Q: The target is a cytochrome c domain-containing protein: MRWLVVVWLMGWGLMQAQVAWADPQVPVMNPFSGDKRAIREGRSSYRNFCSNCHGGKADGRGERGQGANLRKFKKGFQKYVKIVKEGREVKGRIQNMPAWGKVLPEDEIFKIGAYLETLAKEGANWGEASRK

The starting minibinder is: SDEEADARAVVAARRRIEREAREEVRRQRRLARGLAEELTPRDILIVYLQAAREVAYELMHEMVKKYRGKGFPRRLARFLMDVLFFTQSALSLL

Computed backbone of the complex, before any changes:
Amino acid sequence: MRWLVVVWLMGWGLMQAQVAWADPQVPVMNPFSGDKRAIREGRSSYRNFCSNCHGGKADGRGERGQGANLRKFKKGFQKYVKIVKEGREVKGRIQNMPAWGKVLPEDEIFKIGAYLETLAKEGANWGEASRK
Amino acid sequence: SDEEADARAVVAARRRIEREAREEVRRQRRLARGLAEELTPRDILIVYLQAAREVAYELMHEMVKKYRGKGFPRRLARFLMDVLFFTQSALSLL
């Protein structure tokens, strides 16, 4: 019985651990949202690390391959942070997103998010994640 | 110049990646021999590519720390991203 609970929690925890809320220091809202200096710094970091795949306009038209269209991002700030930190390094996929948590400090990831927020189209969501 | 220093950094990064990946292959071959096993050529390539990828991440981390508040060297950034892309693409075909 205790073994079954541990296995269940471990399975449930692995699903949860791939989400940003497994990092309790990640705020629900981007603390740099609207901060002009942070946005400028985020733009510079975006150009250095993200634009090759996501495009100079963050529209998914990068030269190396197709990254997601980030102007339509709608999963919320905490999910943005989780996706960027963990990346997508899936065996058997030719193109993936690097695990930027291995490279970039958290505040730089937040500043990139603040910049991307300024590019958001209608229907984007950089706030609280949808419960659905 | 800053551009010449960037080019030298790329050469140094390439040398370190190749050296440390070869060292990891040697380490894994020693471990396999201790278990009375042999790595296939495919296994050796997988170990090399995984090691090169991990070194590239380590180098990117070190360089981001070194150049925080400064411009990140563009050639070095492009080279390290190319290593990450190439190693993942090659591993995905194995």
């Amino acid at each position: 019985m205790r073994w079954l609970v541990v296995v269940w929690l471990m399975g449930w925890g692995l699903m949860q651990a791939q989400v940003a809320w497994a990092d309790p220091q990640v705020p629900v809202m981007n603390p740099f949202s609207g901060d002009k200096r942070a946005i400028r710094e985020g733009r510079s970091s975006y150009r250095n690390f993200c634009s090759n795949c996501h495009g100079g306009k963050a529209d998914g038209r990068g030269e190396r391959g197709q990254g997601a269209n980030l102007r339509k991002f709608k999963k919320g700030f905490q999910k943005y942070v989780k996706i960027v930190k963990e990346g997508r390094e899936v065996k058997g996929r030719i193109q993936n997103m690097p695990a930027w948590g291995k490279v970039l400090p958290e505040d730089e990831i937040f500043k990139i998010g603040a910049y991307l927020e300024t590019l958001a189209k209608e229907g984007a969501n950089w706030g609280e994640a949808s419960r659905k | 110049s800053d551009e010449e220093a960037d080019a030298r950094a790329v050469v140094a990064a390439r040398r370190r990646i190749e050296r440390e990946a070869r060292e990891e292959v040697r380490r894994q071959r020693r471990l396999a021999r201790g278990l009375a096993e042999e790595l296939t050529p495919r296994d050796i390539l997988i170990v090399y590519l995984q090691a090169a990828r991990e070194v590239a991440y380590e180098l990117m981390h070190e360089m981001v720390k070194k150049y925080r508040g400064k411009g990140f060297p563009r050639r070095l950034a492009r080279f390290l991203m190319d290593v990450l892309f190439f190693t993942q693409s090659a591993l995905s075909l194995l």

All structures and outcomes here are computed predictions, not measurements.

The first swap is M60D, in the binder's helix 2, where methionine rests against target W100 and V103. What happens?

A: The modelled interface deteriorates sharply, and the binder cannot be placed with confidence. Burying a charge against those nonpolar side chains is probably too costly. The starting design remains the parent, the best so far on which each new design is built.

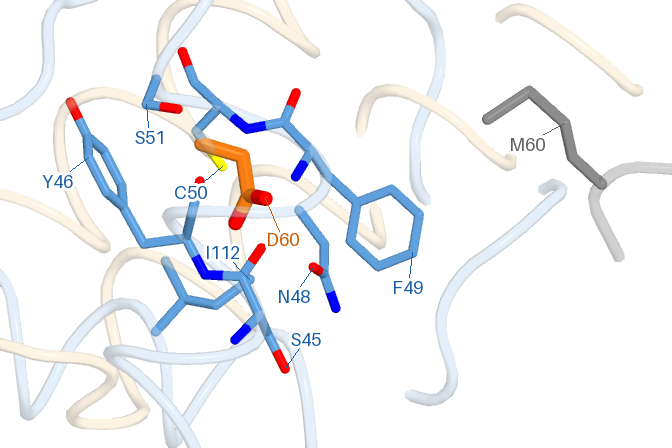
M60D laid onto the parent's pose, with the old side chain gray, the new one orange and target residues, including Y46, N48 and F49, blue. Each close-up shows one of several predicted models, with close polar atoms joined by dashes; the discussion ignores those that don't recur across predictions.

Q: What about Q88S+S89W in helix 3? The glutamine touches target N96, and the serine hydrogen-bonds to the backbone of target I94.

A: The ranking is essentially unchanged, so neither is kept. Binder S88 hydrogen-bonds to target E89 and N96, and the tryptophan lies against target I94 without the backbone bond. Binder M60 also leaves target W100. Gains and losses may cancel.

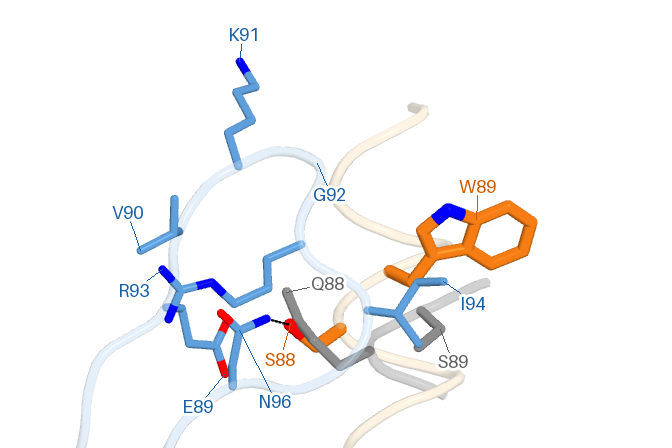
Q88S+S89W with target residues including E89, I94 and N96.

Q: Y57K changes a helix 2 tyrosine that contacts target P98, A99, K102 and V103 and hydrogen-bonds to the A99 backbone. How does it fare?

A: It ranks far lower. Lysine reaches only target V103, and binder E54 loses its salt bridge to target K102, despite some new packing elsewhere. A flexible, positive chain seems a poor substitute for a broad ring, particularly beside a target lysine.

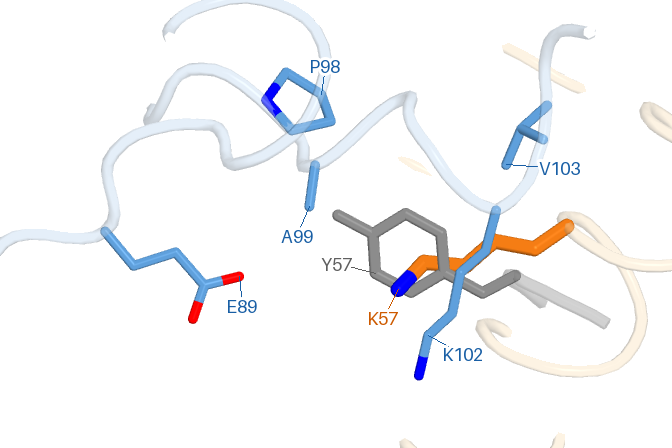
Y57K with target E89, P98, A99, K102 and V103.

Q: And D82N, where the helix 3 aspartate forms a salt bridge with target R64?

A: The modelled interface improves, making this the parent. Asparagine holds target R64 through a hydrogen bond, and the pose shifts. Binder S92 forms a backbone hydrogen bond with target G92, while binder L93 settles against target G92 and I94. Binder R78 loses its salt bridge to target E63 but escapes the like charge of target R64. That relief and the added loop contacts may explain the gain.

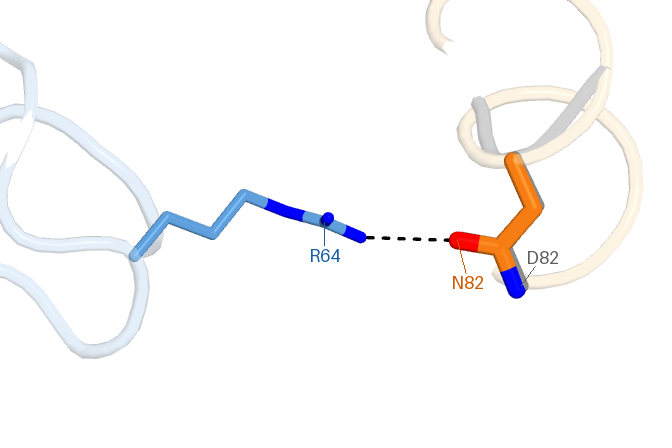
D82N beside target R64, with the old binder laid onto the new pose.

Q: In helix 2, Q50I replaces a glutamine that grazes target W8. What follows?

A: This design is inferior by the score. Isoleucine finds no lasting partner, the binder shifts, and its L93 comes away from target I94. The cost may lie in that movement.

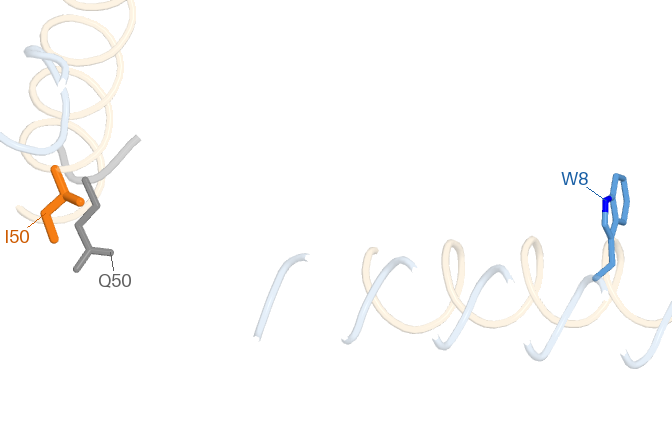
Q50I with target W8.

Q: L35I+L84A pairs a helix 1 position lacking regular target contact with a helix 3 leucine that sits against target P98. The result?

A: The modelled interface deteriorates greatly. Neither new residue engages the target. Binder M81 gains target F49, but binder R53, Y57 and M60 lose target E89, A99 and F49, respectively. Removing the nonpolar cover from the proline is the likelier cause, though the swaps are not separated.

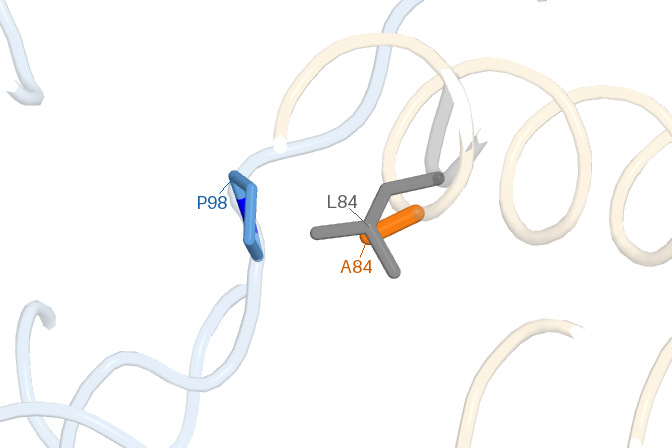
L84A with target P98.

Q: How about R27I+V64M? The helix 1 arginine has no consistent target partner, while the helix 2 valine nestles against target F49 and L104.

A: It ranks lower. The isoleucine stays out of contact, and methionine keeps valine's partners while adding target P105 and E108. However, the pose moves and binder F72 loses target N48. The longer chain may crowd the site.

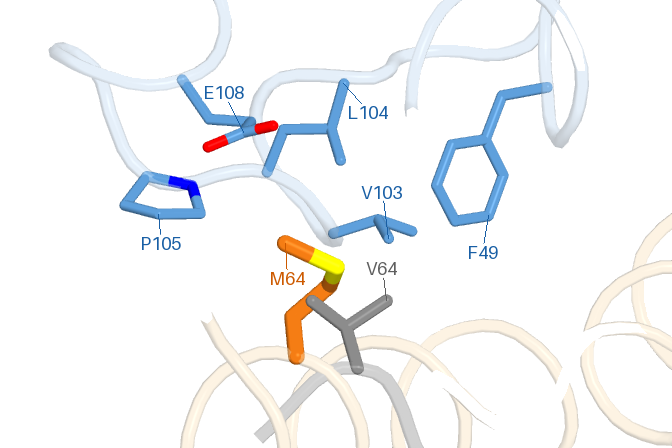
V64M with target F49, V103, L104, P105 and E108.

Q: L31Y+F72H alters a helix 1 leucine outside the interface and a loop phenylalanine touching target N48 and F49. Does it matter?

A: The score stays about level, and the parent stands. Tyrosine gains no partner, histidine retains only target F49, and binder L93 loses target I94. A large nonpolar ring appears dispensable at binder position 72.

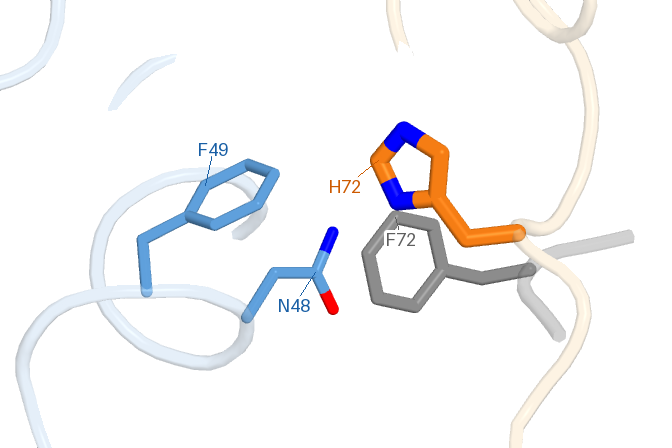
F72H with target N48 and F49.

Q: What does V64L do to the valine's site against target F49 and L104?

A: The design is far inferior by the score, with no reliable pose from which to read contacts. Since the methionine design also falls, this site may need valine's compact shape.

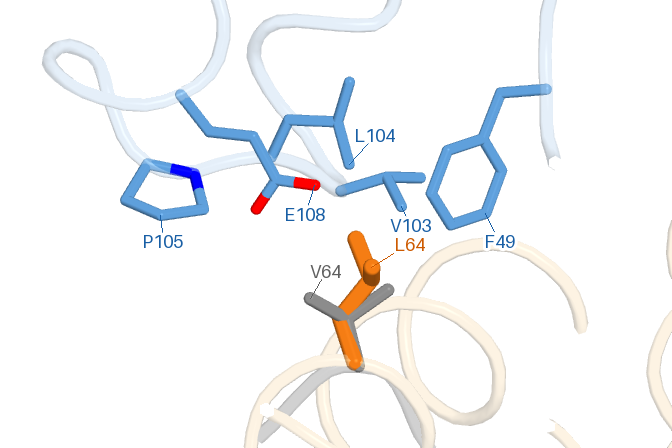
V64L laid onto the parent's pose, with target residues including F49 and L104.

Q: S89F replaces the helix 3 serine that both touches target I94 and bonds to its backbone. How does that compare?

A: It roughly ties with the parent and is not kept. The ring meets target I94 but cannot make the hydrogen bond, and binder S92 and L93 release the target loop. As with tryptophan, a larger surface may offset what is lost.

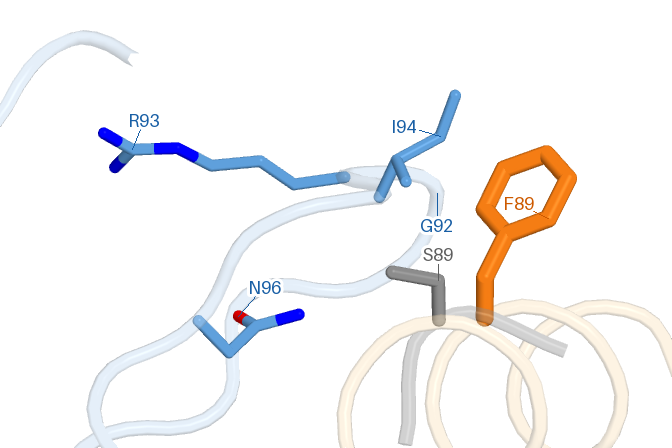
S89F with target G92, R93, I94 and N96.

Q: And E37Q+D43G? The loop glutamate has no stable target contact, and the helix 2 aspartate only brushes target M1.

A: The modelled interface deteriorates. Neither replacement holds the target, and binder M81 gains target F49, so contacts do not explain the drop. Glycine might loosen the helix.

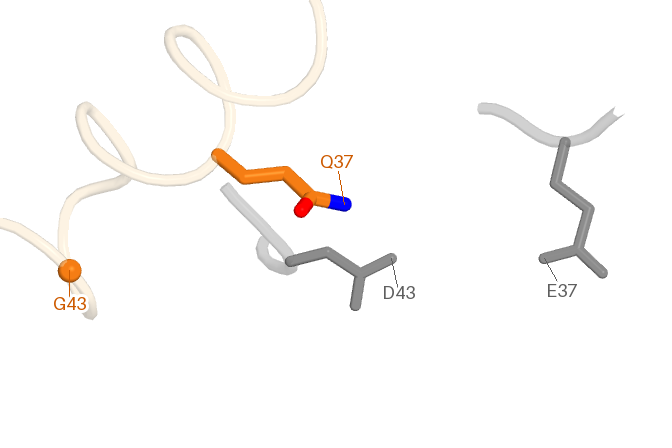
E37Q+D43G, with the old binder laid onto the new pose and no target residue near enough to draw.

Q: A77H changes a helix 3 alanine with no persistent target contact. Where does it rank?

A: Higher, and it becomes the parent, carrying D82N along. Histidine lies against target N48 and hydrogen-bonds to its backbone. As the pose adjusts, binder M81 gains target F49 and binder L84 gains target W100, although links to target E89 and G92 are lost. Histidine seems to span a gap that alanine cannot, with a polar ring suited to the backbone there.

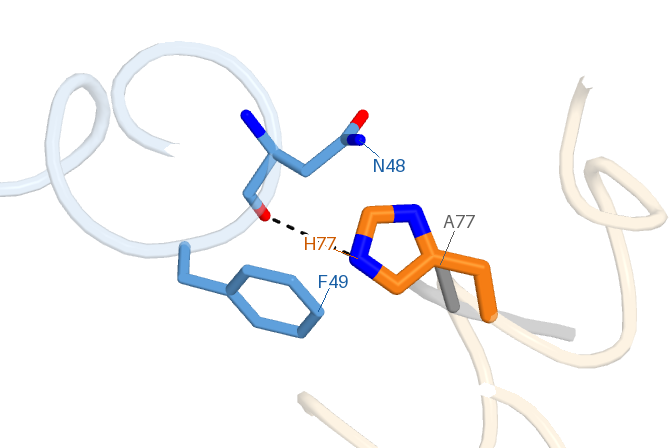
A77H with target N48 and F49.

Q: What about M81Y, at the helix 3 methionine now touching target F49 and W100?

A: There is no appreciable change in rank, so methionine stays. Tyrosine keeps those partners and adds target N52 and R64, while contacts with target G92 and I94 return. The site apparently accepts a ring without rewarding it.

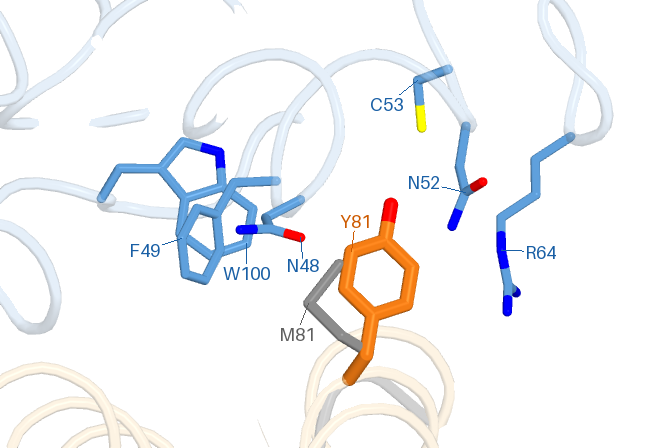
M81Y with target residues including F49, N52, R64 and W100.

Q: E24D+V47A shortens residues in helices 1 and 2, neither in steady contact with the target. What is the effect?

A: It is inferior by the score, with no change in contacts to show why. Aspartate's weaker preference for helices or lost packing within the binder could contribute.

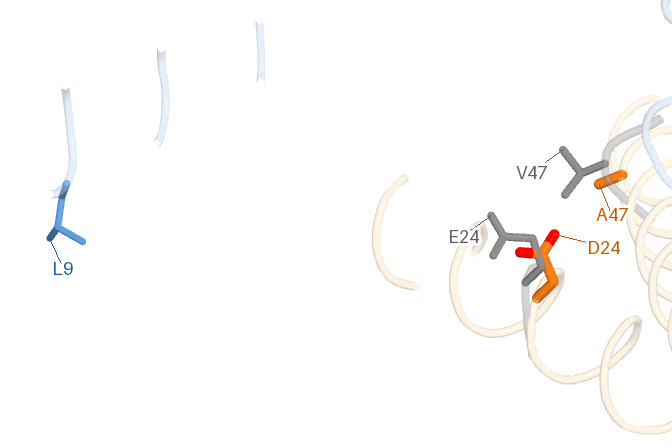
E24D+V47A with target L9.

Q: E58K reverses a helix 2 charge that has no regular target partner. What then?

A: The modelled interface holds about even, and the parent is retained. Lysine finds no partner either, suggesting that charge matters little here.

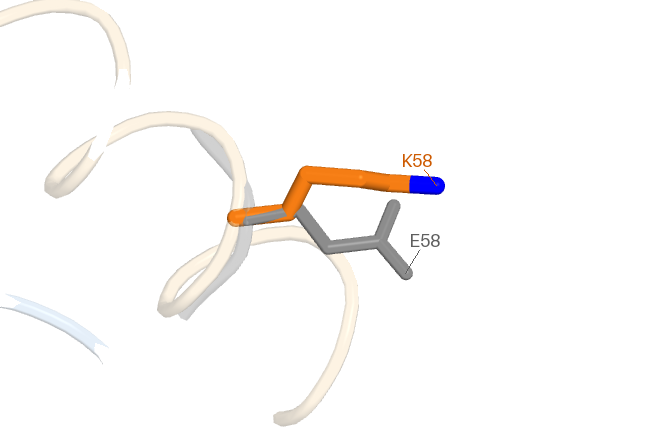
E58K, with no target residue near enough to draw.

Q: And E54Y, where the helix 2 glutamate makes a salt bridge with target K102?

A: The design ranks far lower, and its placement on the target is uncertain. Tyrosine cannot supply the negative charge that pairs with the lysine, and its bulk may also interfere.

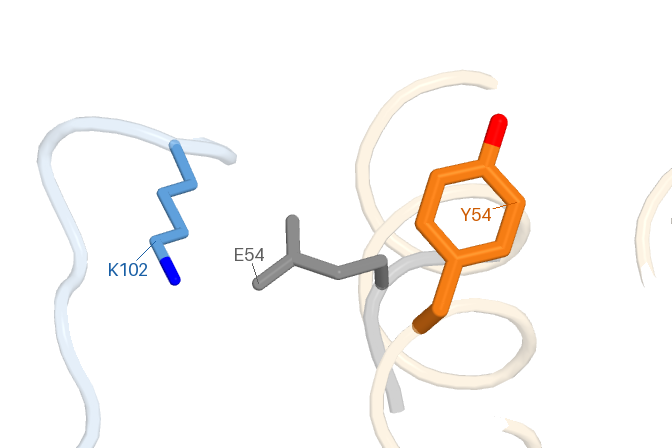
E54Y with target K102.

Q: In Q28L+M81A, the helix 1 glutamine skims target V6, and the methionine rests on target F49 and W100. How does it do?

A: The modelled interface deteriorates markedly. Neither new residue keeps a target contact, and new interactions in the shifted pose, including binder H77 with target F49, do not compensate. Since tyrosine is tolerated at binder position 81, lost bulk is a plausible cause, though Q28L may contribute.

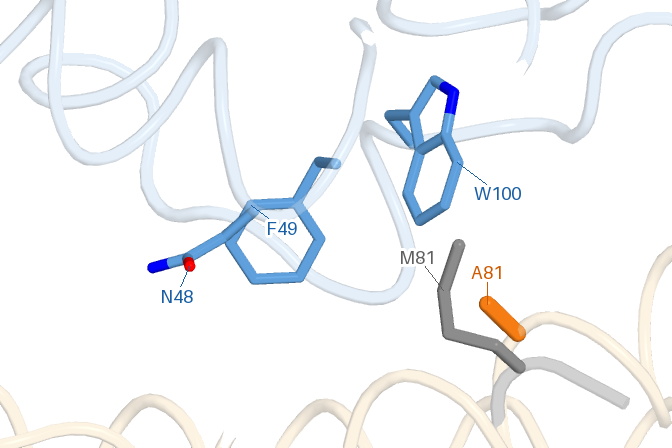
M81A with target N48, F49 and W100.

Q: A5E+F72L changes a helix 1 alanine outside the interface and the loop phenylalanine against target N48 and F49. What happens?

A: It is superior by the score, and both swaps are kept. Glutamate makes no lasting contact, while leucine retains the ring's partners. The pose shifts, returning binder S92 and L93 to target G92 but bringing binder R42 near the like-charged target K91. Leucine may let the binder seat better, although neither swap can be credited alone.

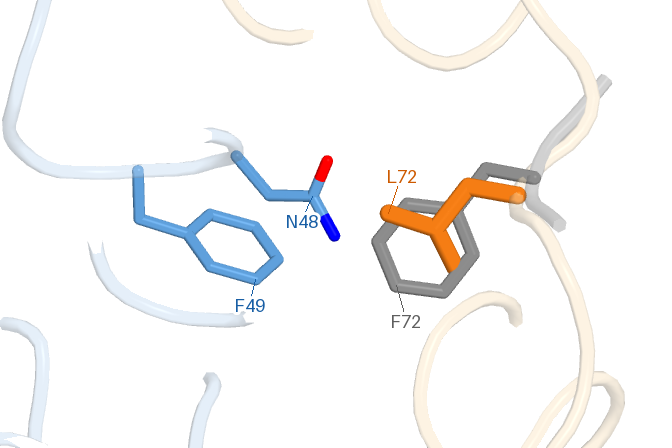
F72L with target N48 and F49.

Q: Which design is best overall?

A: The one carrying A5E+F72L+A77H+D82N, which ranks far higher than the start and has a confidently predicted interface.

Its sequence is: SDEEEDARAVVAARRRIEREAREEVRRQRRLARGLAEELTPRDILIVYLQAAREVAYELMHEMVKKYRGKGLPRRLHRFLMNVLFFTQSALSLL

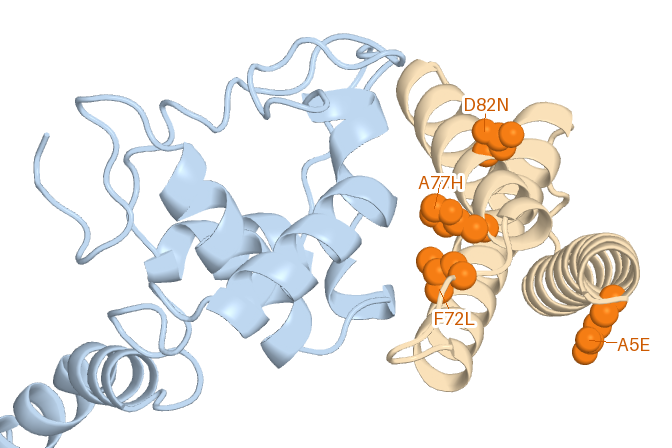
The final complex, with the target pale blue, the binder pale orange and side chains that differ from the start as orange spheres.

Q: What does this target want from a binder?

A: The predictions favor a largely nonpolar face on helices 2 and 3, covering target F49, P98, W100, V103 and L104. On the binder, that means a tyrosine ring at 57, a hydrophobic chain at 60, compact valine at 64, and probably substantial side chains at 81 and 84, such as methionine or tyrosine at the former and leucine at the latter.

Around that core, they favor binder E54 paired with target K102, neutral asparagine at binder position 82, and binder H77 reaching the backbone of target N48. Leucine suits binder position 72. The end of helix 3 follows the target loop around G92 and I94, where enlarging binder S89 brings no predicted gain.

They disfavor charge at binder positions 57 and 60, as seen with lysine and aspartate respectively, along with longer chains at 64, loss of the acid at 54 and, less certainly, alanine at 81 or 84. Extra contacts alone do not ensure stronger predicted binding, and swaps outside the interface can still weaken it.